Designing a nanobody against a Dinghuibacter response regulator receiver domain

The target is a response regulator receiver domain-containing protein from Dinghuibacter: MSSKCAVVLIDDNEVDLFLHEQLLLRAGSFGPVWSFTNPRRALDHLASLPYIDPTERYPIVLLLDIKMPDMDGFSFLDRLDALPASLRRRCHVVLLSATLQIGDTIRAEAHPSVEAFVTKPLTITKLAEIATLVA

The starting nanobody, numbered sequentially rather than by an antibody scheme: EVQLVESGGGLVQPGGSLRLSCAASGFGSSIYEVAWFRQAPGKEREFVAESSSDGSLQYGASVVGRFTMSRDDSKNTVYLQMNSLRAEDTAVYYCAALVSSPRGIIRFYWGQGTLVTVSS

This is the structural model for those sequences.
């Protein structure tokens, strides 16, 4: 149980968020799953983990939608980079988009936590490969 | 793992042509999207051309009408045909690609660069 990674889903699209959360639960390969439509609340949750869960060290996969109103995925990444290094090193970001454009991916790759990209929708096979990123 | 390898650079006279290649290696991998950039000495990296996943093509203003992209998905290779070359086209040319794994995870790669020199 404790060898599994946690997952944070961040997507303002409530339908996508629900479907992806159900898929993660069905896959059964992950530890806790937290879902946020609001990226600021996701950042607050991440920042709280050292105080709420101080003994847990498992990696955190962030499944982050690139395109969101107000705070887009790039702005989220800037704020993630500002978190304490010990927390940042636990974070493994996989960016989600309905379509991927190379200009966006070049911009995202400037952030050290970004490891991969996936087109929507998520699938069991995509999730299996995502799990290997933290193994 | 996946590597992008550019080739086709060299020395050419003004008005000449070169064809650059960018090949993605890696078992079962496929190019999702690709772009060419170039960097002349002392200058910032400049966008040259892009082939989007939907097949659309975009070109930088300095090269439109002279450069043409094409793809050969069976060889996992992208080409940049450069015609009517000018001295200001002298640069190291880099491909940048989104490459998909067989399971659908996409990663971004830069190639190592290939030098194009246009001089008389």

None of these binders has been made or tested, and all structures and binding effects are predictions.

The first variant changes the binder's Y to L at position 32 and S to T at position 101, and is predicted to associate far more weakly than its parent, the starting design. Y32, in CDR1, rests against target L100 and T119 and hydrogen-bonds to the L100 backbone, while S101, in CDR3, hydrogen-bonds to target E129. The variant has no reliably modelled complex, and this pair alone cannot tell us which change is responsible.

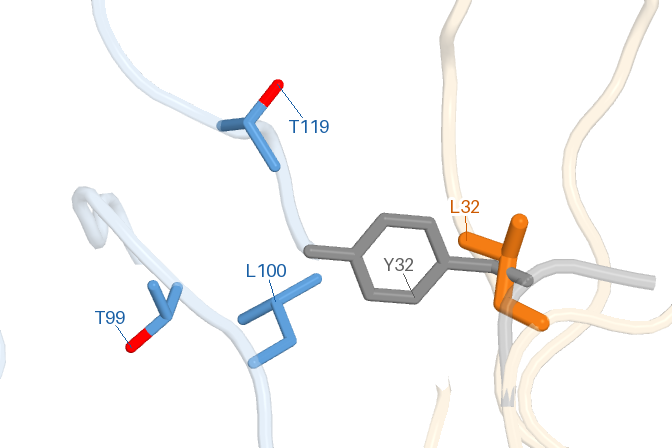
Y to L at position 32 near target T99, L100 and T119, with the old side chain gray, the new one orange and target residues blue. These views use one predicted model apiece and draw its polar contacts as dashes; a bond that most other predictions lack is treated as absent in the text.

Changing A to V at position 97 is computed to be strongly destabilizing for binding. This alanine, at the base of CDR3, only grazes target I102. Valine's two extra methyl groups may crowd the site, though there is no dependable structure to confirm it.

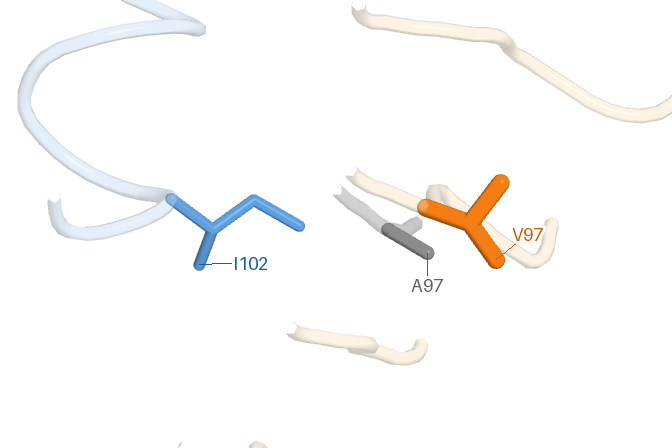
A to V at position 97, beside target I102.

The calculations indicate that Y to K at position 32 heavily disfavors complex formation. Lysine puts a flexible, charged chain where the ring lay against target L100 and T119, probably a poor substitute on that partly nonpolar surface.

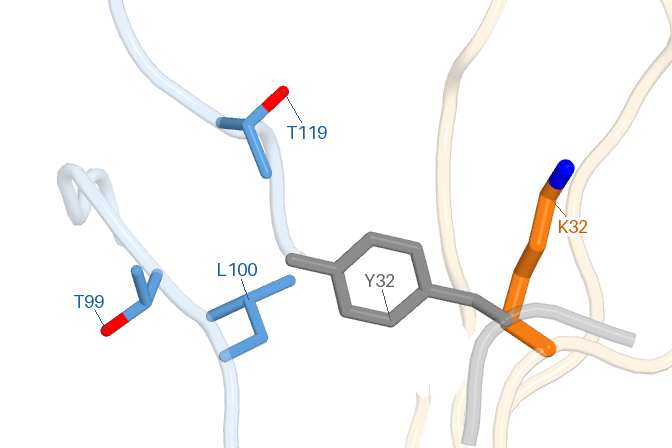
Y to K at position 32, with target T99, L100 and T119.

The predicted effect of A to G at position 97 together with G to T at position 104 is a large reduction in binding. Both CDR3 residues make only glancing contact in the parent, A97 with target I102 and G104 with target F117, V118, K126 and E129. Loosening the backbone at one site or restricting it at the other could upset the loop, but the effects are not separated here.

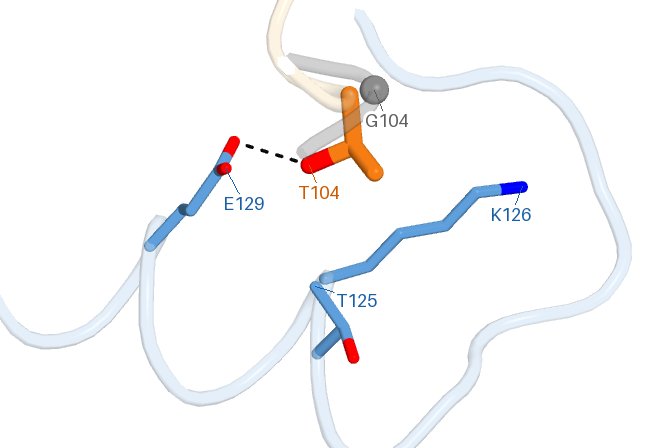
G to T at position 104, with target T125, K126 and E129.

By the model's reckoning, the variant with L to I at position 98 is a far weaker binder than the parent. L98, in CDR3, leans on T105 in a target helix. Isoleucine is the same size but branches closer to the backbone, which suggests that shape matters here as well as hydrophobicity.

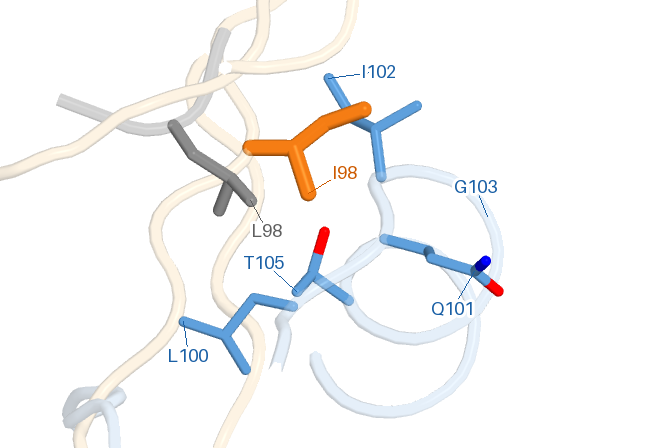
L to I at position 98, superimposed on the parent's pose, with target L100, Q101, I102, G103 and T105.

Relative to the parent, E to Q at position 50 leaves the predicted association about the same. Either side chain at this CDR2 position lies against target I102, so the contact seems not to need the charge. The parent keeps its glutamate.

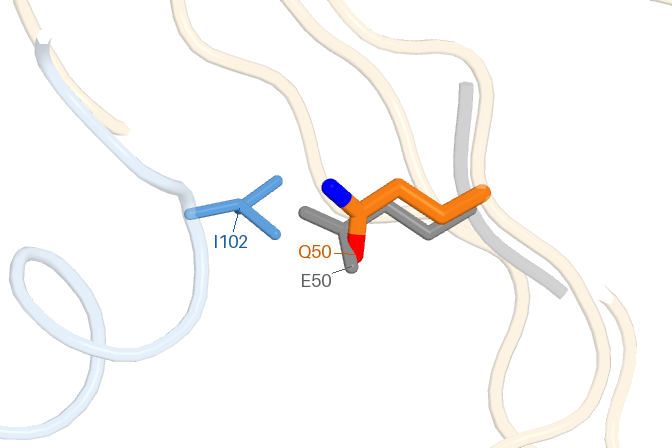
E to Q at position 50, beside target I102.

For G to A at position 104, the computed verdict is a severe destabilization of binding. A single added methyl group, where the loop skims target K126 and its neighbors, leaves no convincing bound arrangement. Along with the threonine variant, this suggests either very little room or a backbone turn that needs glycine.

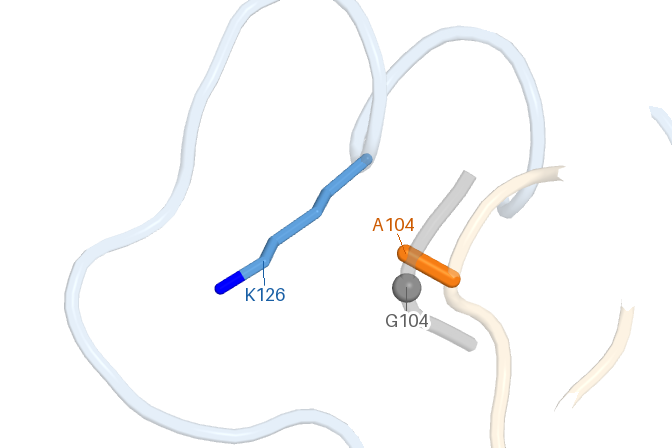
G to A at position 104, beside target K126.

Y to L at position 32, now on its own, is calculated to strongly disfavor the complex. It is therefore enough to account for the first variant's loss, leaving the effect of threonine at binder position 101 unknown. Leucine is hydrophobic, but presumably cannot reproduce tyrosine's fit against target L100 and T119 or its hydrogen bond.

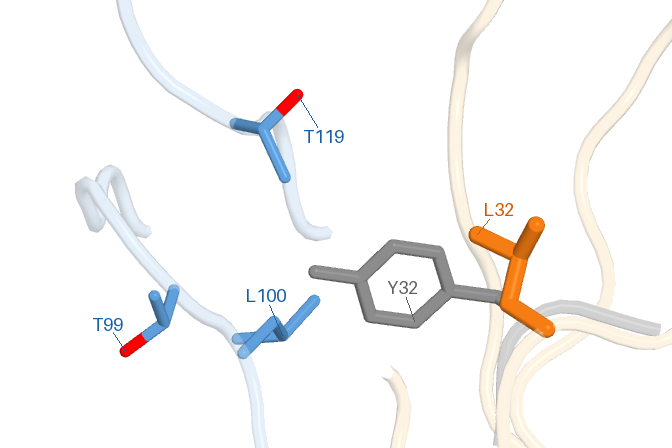
Y to L at position 32, with target T99, L100 and T119.

Judged against the parent, still the starting design, I to L at binder position 106 improves predicted binding. Before and after, this CDR3 residue lies against target F117 and forms a backbone-to-backbone hydrogen bond with it, tying the loop to a target strand. With leucine, both this residue and binder Y32 lose their packing against target L100, while binder L98 gains contact with F117. Moving the branch away from the backbone may let the loop settle better against the strand. This variant becomes the parent.

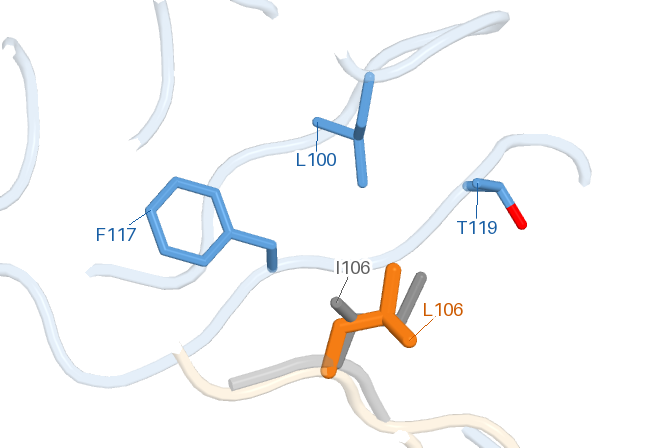
I to L at position 106, with target L100, F117 and T119.

The variant with L to T at position 57 is modelled as about as good a binder as the parent. Neither residue at this CDR2 position makes lasting contact with the target, and the change is not kept.

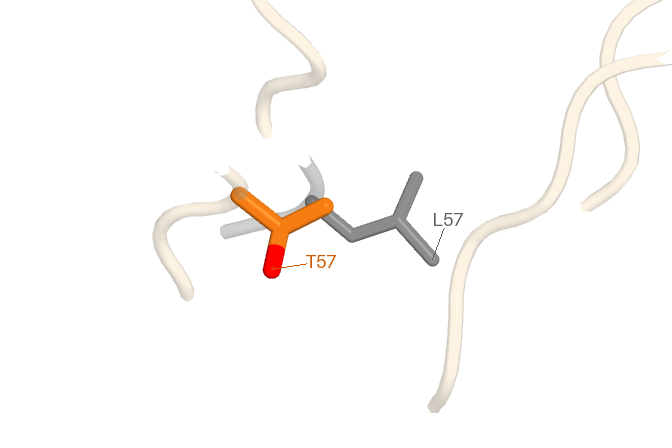
L to T at position 57, with no target residue close enough to draw.

Together, R to G at position 103 and L to F at position 106 scarcely alter the predicted association. Binder R103 lies against target E129, whereas glycine hydrogen-bonds to it through the backbone. Phenylalanine preserves both interactions with target F117 and reaches target L100. Elsewhere, binder F108 picks up target T105 and binder W110 gains packing and a hydrogen bond with target E109, but binder I105 loses target K126. Gains and losses may cancel, so neither change is necessarily neutral alone. Neither is carried forward.

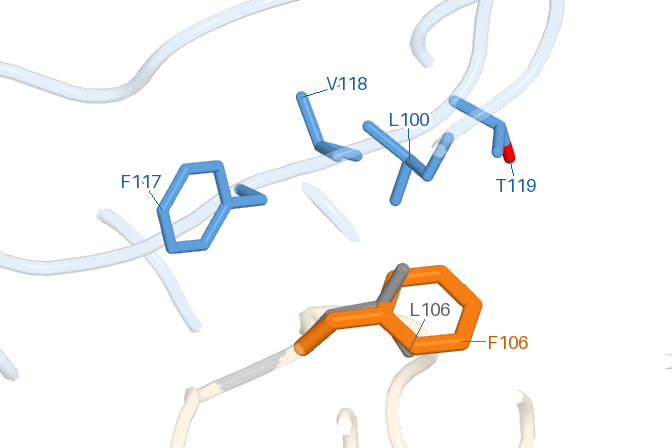
L to F at position 106, with target L100, F117, V118 and T119.

Changing F to L at position 108 is computed to stabilize binding. Both side chains reach from CDR3 to I102, I106 and E109 along the target helix, so the aromatic ring appears dispensable. Leucine may fit that surface more comfortably, but the contacts do not explain the gain, and binder L98 even loses its contact with target F117. This variant is the new parent.

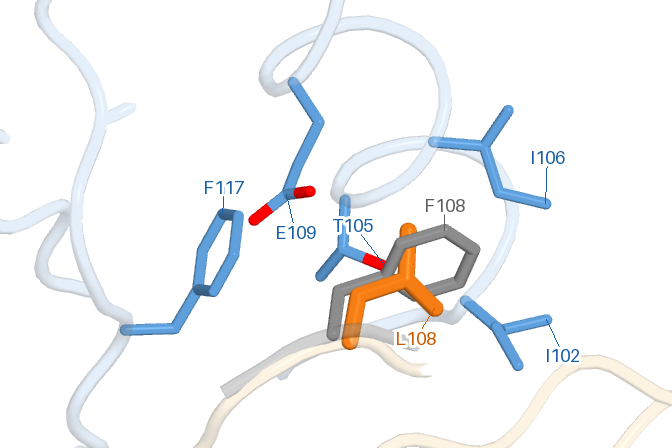
F to L at position 108, with target I102, T105, I106, E109 and F117.

The calculations indicate that E to Q at position 33, combined with I to V at position 105, favors complex formation. In CDR1, Q33 retains glutamate's contact with target Q101 and its hydrogen bond to the target I102 backbone. It stops packing against I102 but adds a hydrogen bond to the target L100 backbone, plausibly because an amide can donate to a carbonyl as a carboxylate cannot. In CDR3, the shorter V105 still meets target V118 and E129 but gives up K126 and I130. Binder W110 also gains a hydrogen bond to target E109. Neither change can be credited alone, and both pass into the parent.

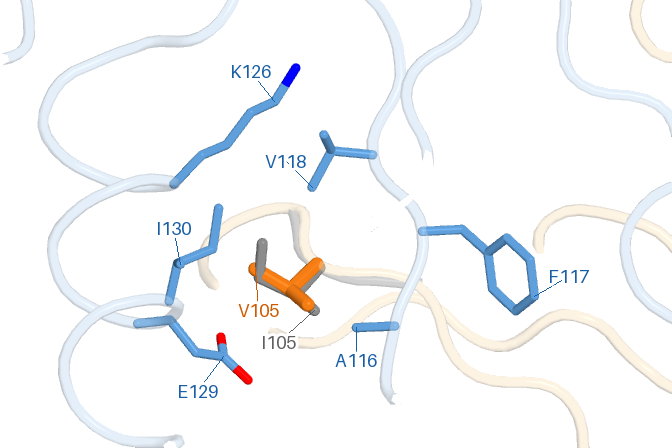
I to V at position 105, with target A116, F117, V118, K126, E129 and I130.

On this parent, the predicted effect of L to T at position 57 is again neutral. The position still has no persistent target contact, and although binder R103 now touches target T125, that brings no evident benefit. Leucine stays.

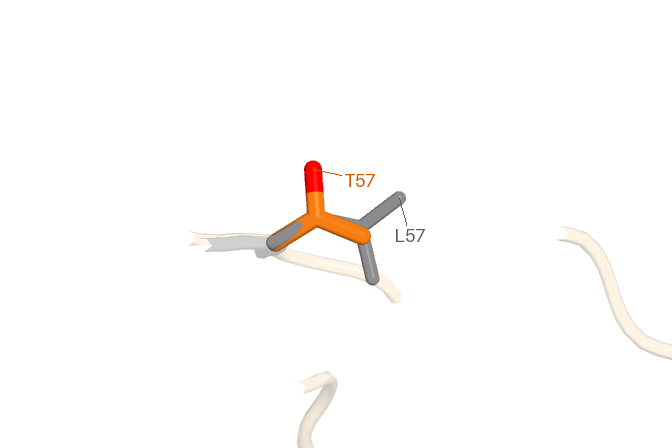
L to T at position 57, with no target residue nearby.

By the model's reckoning, V to H at position 105 makes a much weaker binder than the parent. Valine sits between V118 on a target strand and E129 on a target helix, whereas the histidine variant cannot be placed reliably. Since isoleucine is also accommodated, the site probably prefers an aliphatic side chain to a polar ring.

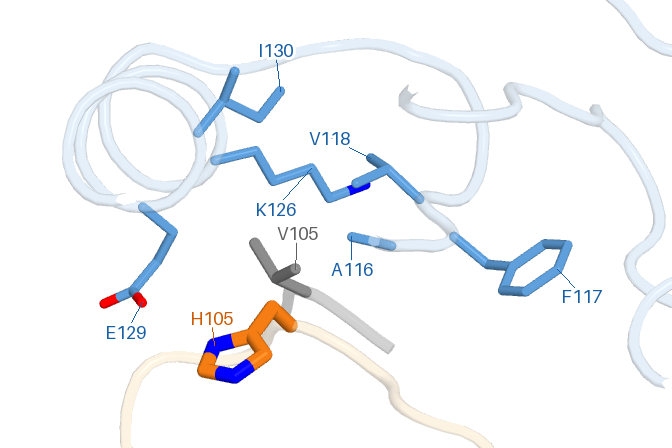
V to H at position 105, with target A116, F117, V118, K126, E129 and I130.

The best design overall carries E to Q at position 33, I to V at 105, I to L at 106 and F to L at 108. It is predicted to bind far better than the start, through a confidently modelled interface.

Its sequence: EVQLVESGGGLVQPGGSLRLSCAASGFGSSIYQVAWFRQAPGKEREFVAESSSDGSLQYGASVVGRFTMSRDDSKNTVYLQMNSLRAEDTAVYYCAALVSSPRGVLRLYWGQGTLVTVSS

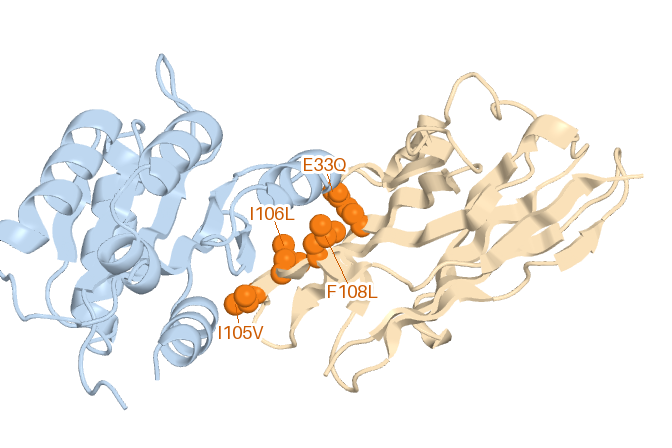
The final complex, with the target pale blue, the binder pale orange and side chains that differ from the start as orange spheres.

The predictions favor a binder that covers two neighboring target surfaces with well-fitted hydrophobic side chains. Against the helix bearing target I102, T105 and I106, that means leucines at binder positions 98 and 108, supported by A35 and the framework's F37 and W110. Along the strand bearing target F117 and V118, it means leucine at binder position 106, with its backbone hydrogen bond, and an aliphatic residue such as valine at 105.

Polar contacts complete the modelled interface. Binder Q33 hydrogen-bonds to the target backbone at L100 and I102, binder S53 to target Q101, and binder W110 to target E109. Target E129 takes a hydrogen bond from binder S101 and a salt bridge from binder R107.

The predictions also favor keeping the binder's Y32, A97 and G104, although none is among the final design's main contacts. They argue against leucine or lysine at 32, valine at 97, isoleucine at 98, histidine at 105, and even a side chain as small as alanine's at 104.